# Side-chain replacements in a minibinder against ALKBH2

The target was the DNA oxidative demethylase ALKBH2 from Cucujiformia, a member of the AlkB family of repair enzymes. Its site combined nonpolar residues on strands and loops with scattered charged side chains.

Target sequence: MLKRRKIDFGASIERLKTSSIERKKIVSDNLDLDYIRLLPQELATELLKQLEDSIEYLDGEFSKVKVFGKWHQIPRQQAAYGDEGTIYRFSGVTIPAKPWTEPLELVRNLIKEVTGFTYNFVLINKYRDGKDHIGEHKDNEAELDKNTPIASLSLGQQRVFVLKHQDTRKKGPAKRDIAKVEVELQHGSLLLMNPPTNSFWYHSLPPRKNAPGVRINLTFRKINN

Starting binder sequence: VDSQLILSFINQNQYYAEQFDELQRKYEENKIDDSEFEKLFEELFGDYMEMVQRFEKEMKKEQ

Predicted complex (target, then binder):
């Protein structure tokens, strides 16, 4: 274990607001992504430590499910934070978001400076090891602002993010052969999912056998209340 | 109501949705036939309903 000086996280984040930040665009049929190297490794690692120390997840009976008669660990954990009064709906059930913590607010403000978009909500997904994953889905909540990208910050273990066009699932003549898109989500990277991506592409984070480390994903969103 | 309990239910519910979608995809790709699809669907739905009942029980304790 390396001994390190205490990092002033806030001051370091403020210095990033004036720095040059690498950005790439990825485009395909109704797919529009920006891949941004938002945080240097040292700051990404510090943020990961702070979040691992502060986020409370349910364990035990509420972290397992029975699928085809067998008990499985739910393959991810979640937490939600946001502005006072923000209400986010999941599967027809509404929760209030927890108040922003200082690290989360600093990162949200950095994202605003780099991208120009303001976010009032963040959904956090933790993947404990390479067996944890999330299956193909879209973020279809009616409350999501359709003109604001979803901003996905990755911390920890690099994993592959997979996008598949909805027309690859259609039957008969409506089916199209559109290549999937894969993005390696590096520690400290920000992926912007620009409109209309989420309307046409399913996304997932599949299991990865040789990726044993923890990954935390912060998905910043603008919720219209 | 405990927001972490609700968020855990949402996560479980989303996971079942992913499993139903995967089962549907296997059927559409001809990896399973009609009979096997019906069997697996009923089994998965039973497991899902057990989870819903457990969540309902926990919500009554929180009330």
């Amino acid at each position: 274990m390396l001994k390190r000086r205490k990092i002033d996280f806030g001051a370091s984040i403020e210095r990033l607001k004036t720095s040059s930040i690498e950005r790439k665009k990825i485009v395909s049929d109704n797919l529009d992504l920006d891949y941004i190297r938002l945080l240097p490794q040292e700051l990404a690692t510090e943020l990961l430590k702070q979040l691992e120390d502060s986020i409370e997840y349910l364990d035990g009976e509420f972290s397992k499910v029975k699928v085809f008669g067998k008990w499985h660990q739910i393959p991810r954990q979640q937490a939600a934070y946001g502005d006072e009064g923000t209400i986010y709906r999941f599967s027809g059930v509404t929760i209030p978001a927890k108040p922003w913590t200082e690290p989360l607010e600093l990162v949200r403000n950095l994202i605003k400076e780099v991208t120009g978009f303001t976010y009032n909500f963040v959904l956090i997904n933790k993947y404990r090891d390479g067996k944890d994953h999330i299956g193909e889905h879209k973020d279809n909540e009616a409350e999501l602002d359709k003109n604001t990208p979803i901003a996905s910050l990755s911390l920890g273990q690099q994993r592959v993010f997979v996008l598949k066009h909805q027309d690859t699932r259609k039957k008969g003549p409506a089916k199209r052969d559109i290549a999937k898109v894969e993005v390696e989500l590096q520690h400290g990277s920000l992926l912007l999912m620009n409109p209309p991506t989420n309307s046409f592409w399913y996304h997932s984070l599949p299991p990865r056998k040789n990726a044993p480390g923890v990954r935390i994903n912060l998905t910043f969103r603008k919720i219209n209340n | 109501v405990d927001s972490q309990l609700i968020l855990s239910f949402i996560n479980q519910n989303q996971y079942y949705a992913e499993q139903f979608d995967e089962l549907q995809r296997k059927y559409e790709e001809n990896k399973i036939d009609d009979s096997e699809f019906e069997k697996l669907f009923e089994e998965l739905f039973g497991d899902y309903m057990e989870m819903v009942q457990r969540f309902e029980k926990e919500m009554k304790k929180e009330q």

The binder had 63 residues and two helices. Helix 1 ran past the target's Leu58, Phe62, Val65, Arg76 and Ile95 toward Glu136 and Arg169, while helix 2 met the target's Lys66 to Gly69.

Nothing here was measured: every structure and every effect is a prediction. Each mutant was made from the incumbent, the best design up to that point, and compared with it.

## L5Y and L7N

In helix 1, Leu5 lay against the target's Phe62, and Leu7 against its Ala79 and Ile95. Replacing both brought a large predicted loss, and the mutant could not be placed reliably on the target. Polar asparagine may have suited the nonpolar patch poorly, or tyrosine may have been too bulky; the pair did not separate these possibilities.

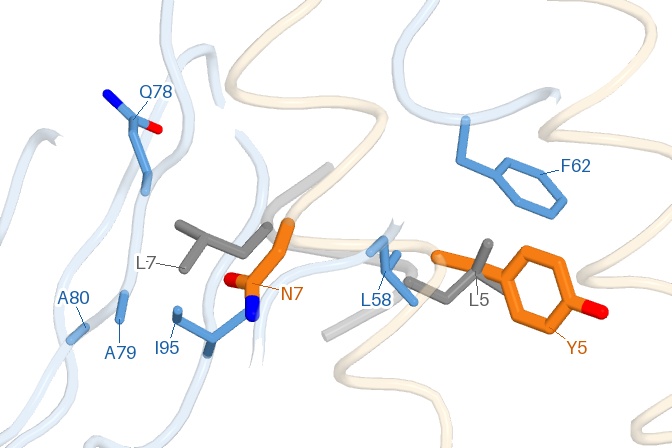
L5Y and L7N overlaid on the earlier pose near target Phe62, Ala79 and Ile95, with old side chains gray, new ones orange and target residues blue. Only one of the repeated predictions is pictured each time, with dashes for its possible hydrogen bonds; the text goes by what most predictions agree on, which may be fewer bonds.

## E28D

Glu28, late in helix 1, touched the target's Lys171. The predicted effect of shortening it was negative. Aspartate kept both the charge and that contact, so the contacts did not explain the loss.

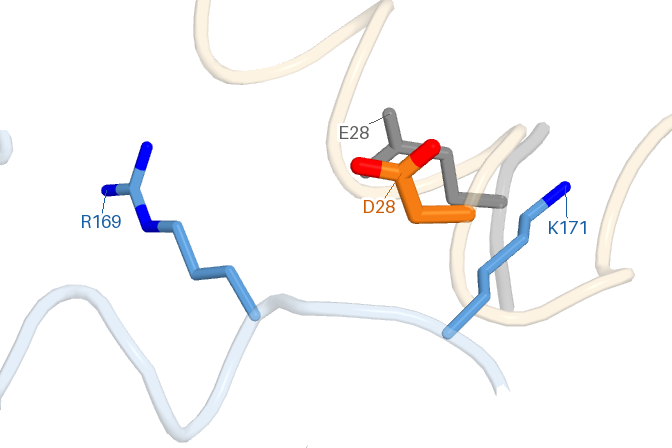
E28D beside target Arg169 and Lys171.

## E50R

Glu50 in helix 2 formed a salt bridge with the target's Lys66. With arginine there, the modelled interaction got much weaker, and no dependable pose emerged. Placing a positive charge beside the lysine probably introduced repulsion.

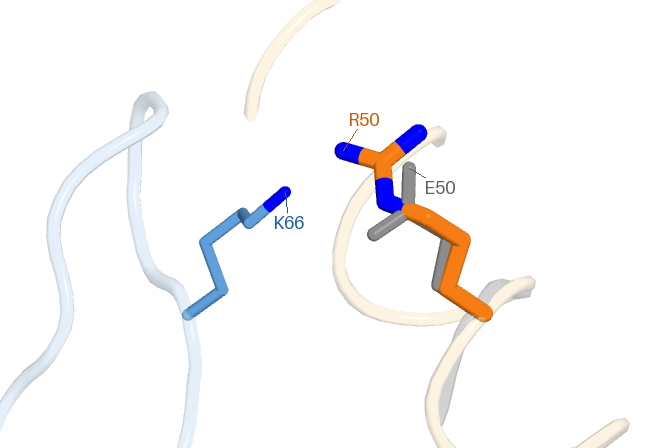
E50R overlaid on the earlier pose beside target Lys66.

## R25S

Arg25 in helix 1 made a salt bridge with the target's Glu136 but also sat near its like-charged Arg169. The serine mutant was inferior by the score. Ser25 made no persistent contact, and the binder's Gln12 lost its packing against target Val65. Serine was probably too short to reach this patch.

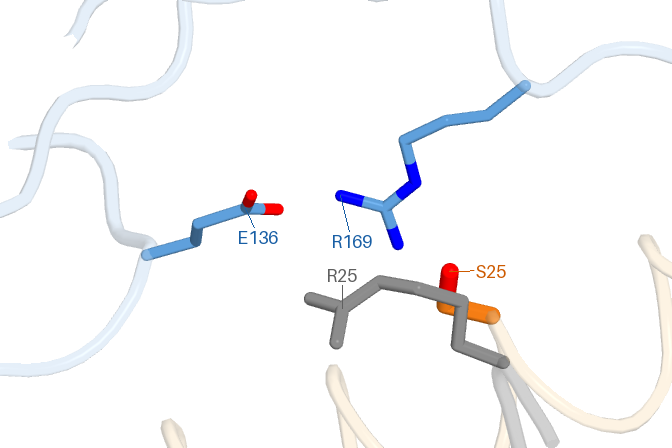
R25S with target Glu136 and Arg169.

## S8W

Ser8 in helix 1 was hydrogen-bonded to the backbone of the target's Phe62. Tryptophan was predicted to be deleterious. Its ring lay against target Leu58 and Phe62, and the binder's Asn13 gained contact with target Phe90. However, both position 8 and the binder's Gln12 lost their hydrogen bonds to the Phe62 backbone, and the added packing apparently did not compensate.

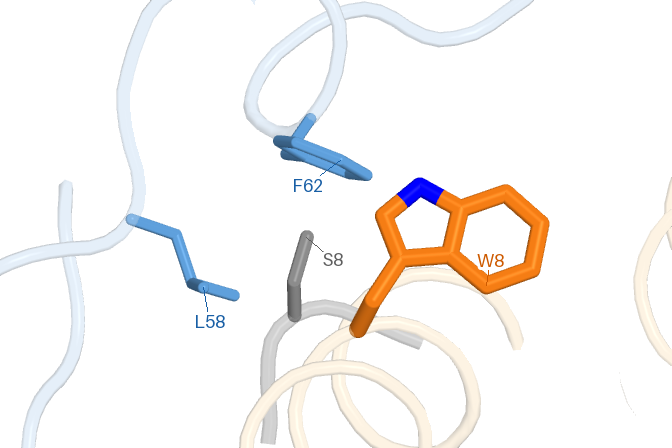
S8W against target Leu58 and Phe62.

## Q14Y

Gln14 in helix 1 only grazed the target's Arg76, Gln78, Ile134 and His137. Tyrosine produced a large predicted loss and left the binding mode uncertain. A rigid ring may not have fitted among those neighbors: light contact need not mean spare room.

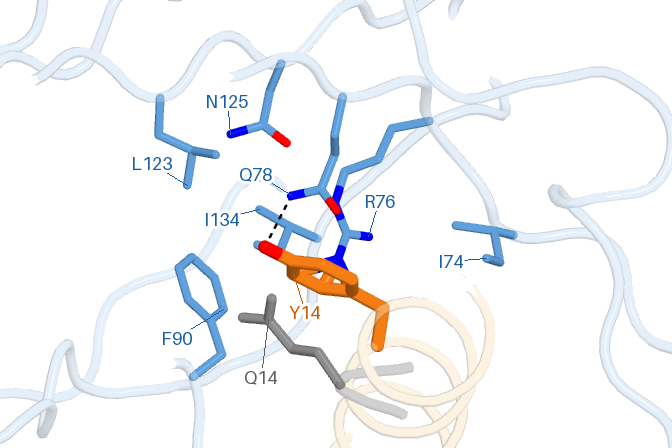
Q14Y among target Arg76, Gln78, Phe90 and Ile134.

## L44M

Leu44 in helix 2 rested on the target's Phe68. The methionine mutant was far inferior by the score and had no reliable pose. Branched leucine may have fitted the ring better than flexible methionine, but the contacts did not account for so large an effect from so mild a replacement.

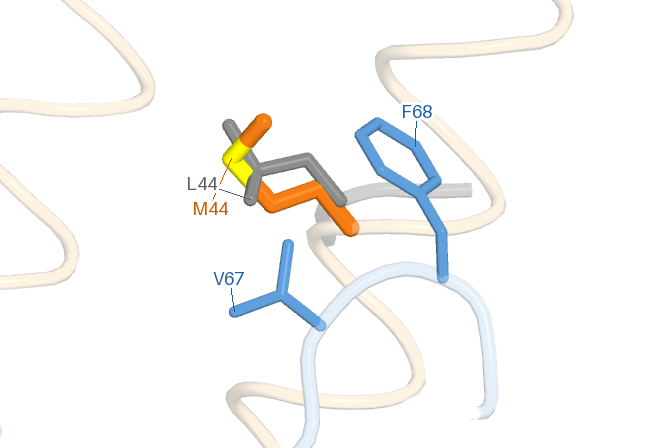
L44M near target Val67 and Phe68.

## E43Y

The adjacent binder residue, Glu43, also leaned on target Phe68. The predicted effect of tyrosine was strongly negative, with no well-defined complex. The ring may have crowded the target's loop, or removing an acid near its Lys66 and Lys70 may have been costly.

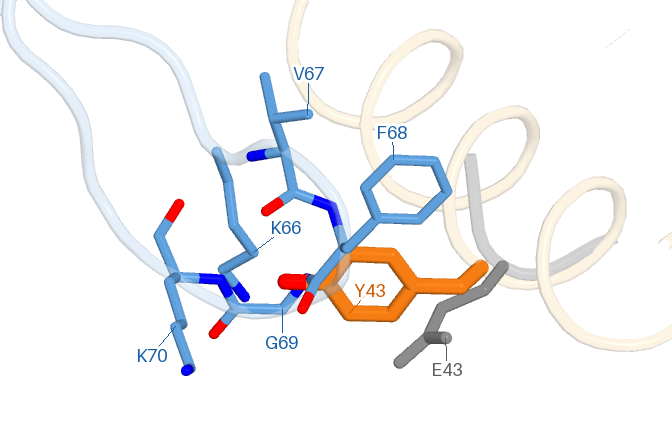
E43Y overlaid on the earlier pose beside the target's Lys66 to Lys70 segment.

## N11F

Asn11 in helix 1 made hydrogen bonds to the target's Arg76, including its backbone, and touched its Gln78. Phenylalanine gave a predicted gain, and this mutant became the incumbent.

The ring gave up the hydrogen bonds and settled against target Leu58, Gln78, Ala79 and Leu123. Nearby contacts shifted too: the binder's Ile6 and Leu7 met target Pro96, and Gln4 took over from Leu5 against target Phe62. Filling a largely nonpolar pocket was probably worth more than the polar bonds, with which water competes.

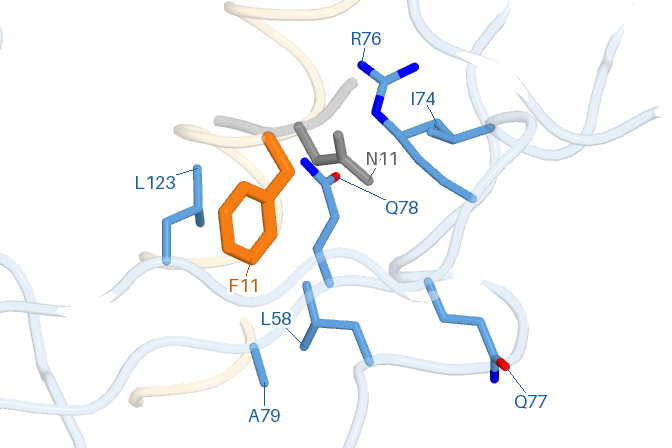
N11F among target Leu58, Arg76, Gln78, Ala79 and Leu123.

## S8Y and E18D

Ser8 touched target Phe62 and bonded to its backbone. Glu18, midway along helix 1, formed a salt bridge with target Arg76, touched Ile134 and bonded to the Gly135 backbone. Together the replacements were predicted to be highly deleterious, and no trustworthy pose was found. Tyrosine may have repeated the difficulty seen with tryptophan, and aspartate may have fallen short of the glutamate's partners, but neither could be blamed alone.

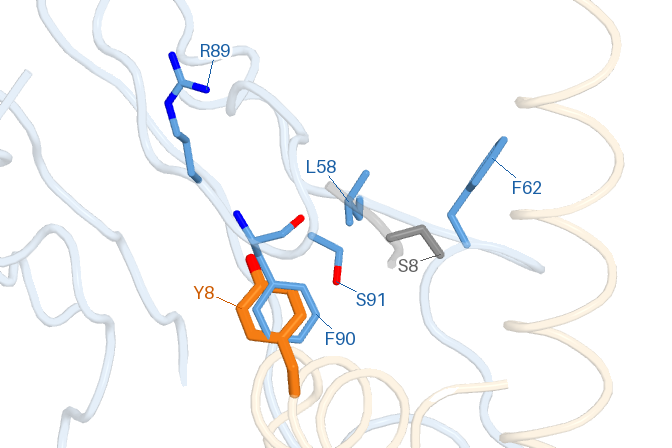
S8Y overlaid on the earlier pose near target Leu58 and Phe62.

## L7Y and E18Y

The binder's Leu7 now contacted target Leu58 and Pro96, while Glu18 retained its links to target Arg76, Ile134 and Gly135. With both replaced by tyrosine, the modelled interaction became far weaker and the placement unreliable. Crowding at position 7, loss of the salt bridge at 18, or both could have been responsible.

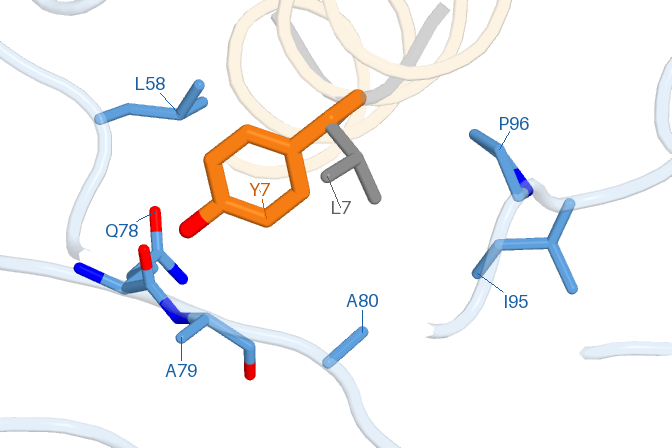
L7Y overlaid on the earlier pose near target Leu58, Ile95 and Pro96.

## Y15E

Tyr15 in helix 1 covered the target's Val65, Val67, Ile74 and Pro75. A large predicted loss followed its replacement by glutamate, and the mutant found no convincing pose. The likely cause was the exchange of a broad ring for a charge, which is costly to bury against nonpolar side chains.

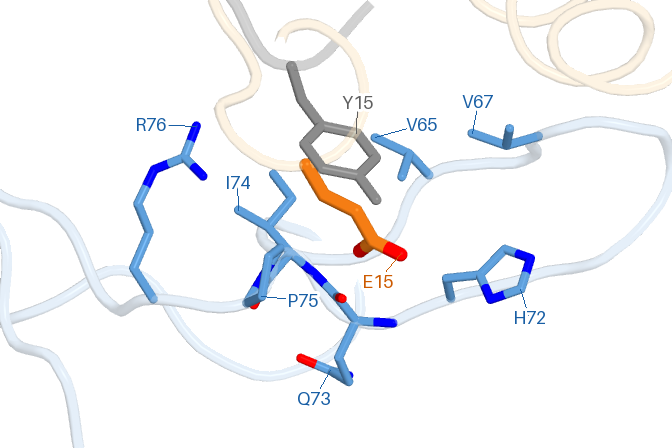
Y15E overlaid on the earlier pose near target Val65, Val67, Ile74 and Pro75.

## S3R and D47E

Ser3, at the start of helix 1, touched target Pro96. Asp47 in helix 2 touched target Lys66 and bonded to the backbone of Phe68 and Gly69. The double mutant was superior by the score, so both replacements were carried forward in the new incumbent.

Arg3 added a hydrogen bond to the target's Pro96 backbone and lay along its Lys98 despite their like charges. Glu47 kept the backbone bonds and added packing against target Val67 and Phe68. Longer reach at either position may have helped. The binder's Glu50 meanwhile lost its salt bridge with target Lys66, suggesting that E50R had suffered from more than a missing bridge.

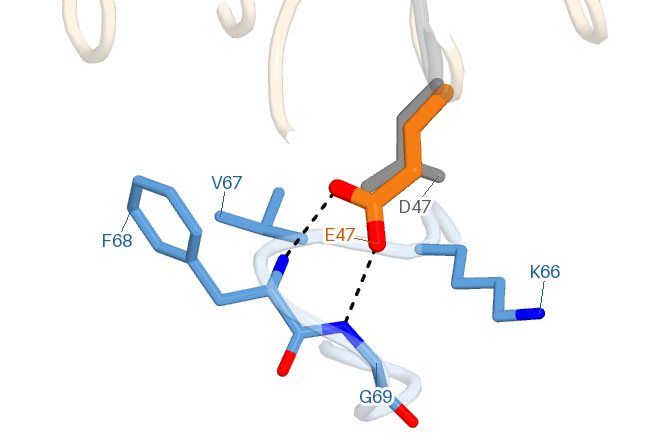
D47E with target Lys66, Val67, Phe68 and Gly69.

## D21N

Asp21 in helix 1 formed a salt bridge with target Arg169 but lay close to the acidic target Glu136. Asparagine was predicted to be beneficial, and the mutant took over as the incumbent.

Asn21 bonded to the target's Arg169 and Glu136 backbone and rested against its Tyr202. The neutral amide probably relieved repulsion while also supplying a hydrogen-bond donor. The binder's Arg25 lost both its bridge to Glu136 and its like-charge encounter with Arg169, so that bridge too appeared dispensable.

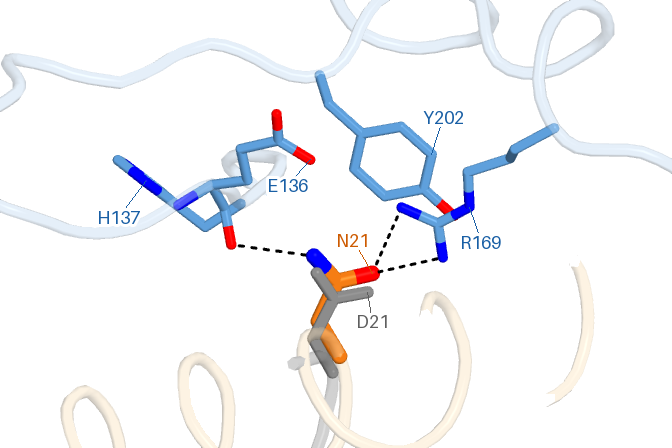
D21N among target Glu136, His137, Arg169 and Tyr202.

## Q12V

Gln12 in helix 1 bonded to the backbone of target Phe62 and Lys64 and touched Val65. Valine made the modelled interaction weaker. It packed against target Phe62 and Val65 but could not make side-chain hydrogen bonds, and the binder's Arg3 and Gln4 also lost their bonds to the target backbone. Some new nonpolar contacts nearby apparently failed to offset these losses.

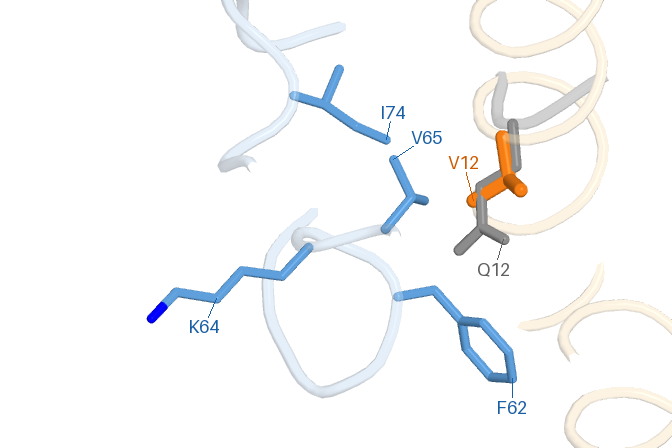
Q12V near target Phe62, Lys64 and Val65.

## E18S and R25L

The binder's Glu18 engaged target Arg76 and Gly135, and its Arg25 now lay against target Arg169. The combined predicted effect was negative. Leu25 preserved the Arg169 contact, whereas Ser18 lost the salt bridge and backbone bond and only brushed target Gly135 and Glu136. That made position 18 the likelier cause, although it was never changed alone.

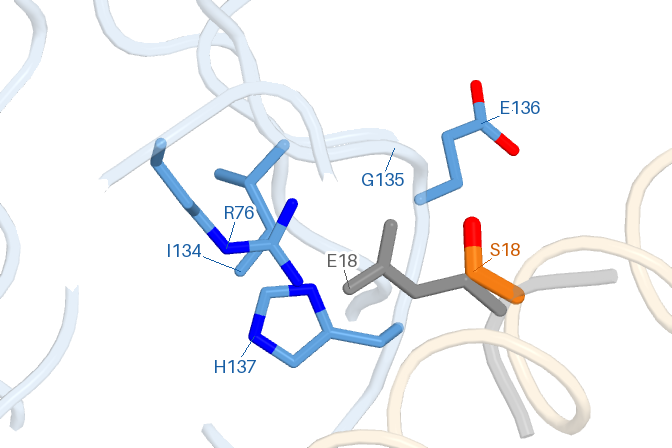
E18S near target Arg76, Gly135 and Glu136.

## Q4K and E28I

The binder's Gln4 touched target Leu58, Asp59 and Phe62 and was hydrogen-bonded to Asp59, while Glu28 now formed a salt bridge with target Arg169. This pair was predicted to be about neutral, and the incumbent stayed.

Lys4 traded the hydrogen bonds for a salt bridge with target Asp59. Ile28 gave up its bridge but packed along target Arg169, Lys170 and Lys171. Each exchange may have been even, or their effects may have cancelled.

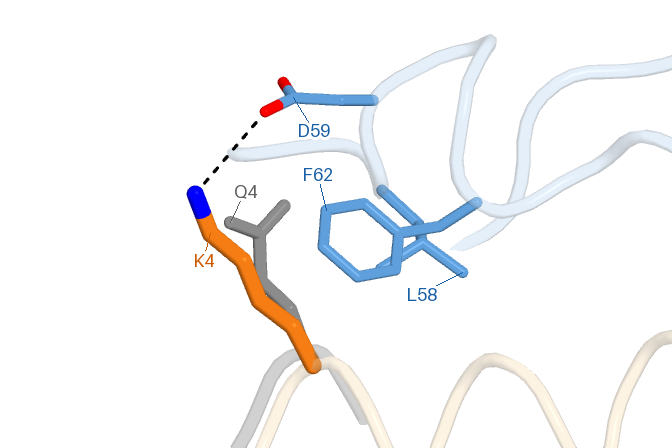
Q4K beside target Leu58, Asp59 and Phe62.

## The final design

The best design was the incumbent established by D21N, carrying S3R, N11F, D21N and D47E. It was far superior to the starting binder by the score, and its interface was predicted with confidence.

Final binder sequence: VDRQLILSFIFQNQYYAEQFNELQRKYEENKIDDSEFEKLFEELFGEYMEMVQRFEKEMKKEQ

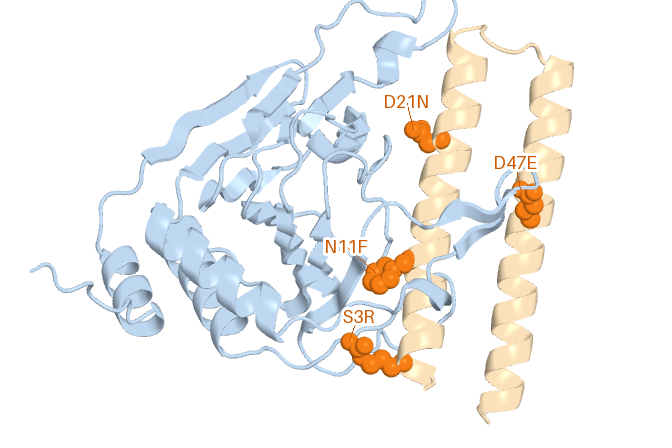
The final complex, with the target pale blue, the binder pale orange and side chains that differ from the start as orange spheres.

## What this target wants from a binder

The predictions favored aromatic residues at the center of helix 1: Phe11 in the target's Leu58, Ala79 and Leu123 pocket, and Tyr15 over its Val65, Val67, Ile74 and Pro75. Around them, they favored polar side chains that bonded to the target backbone: a small Ser8 at Phe62, Gln12 at Phe62 and Lys64, and a neutral Asn21 at Glu136. The binder's Glu18, bridging to target Arg76, and Leu7, against target Pro96, also seemed worth keeping, although both were changed only in pairs.

On helix 2, the predictions favored retaining Glu43 and Leu44 against target Phe68. The binder's Glu47, gripping that same loop, and Arg3, at target Pro96, were supported only as a pair. Binder positions 4 and 28 tolerated a joint change to lysine and isoleucine.

The computed results argued against aromatic rings at binder positions 8, 14 and 43, an acid at 15 or 21, a positive charge at 50, valine at 12, methionine at 44, serine at 25 and aspartate at 28. Overall, they favored adding nonpolar bulk where a pocket could receive it, while preserving the hydrogen bonds to the target backbone at Phe62, Lys64 and the Phe68 loop.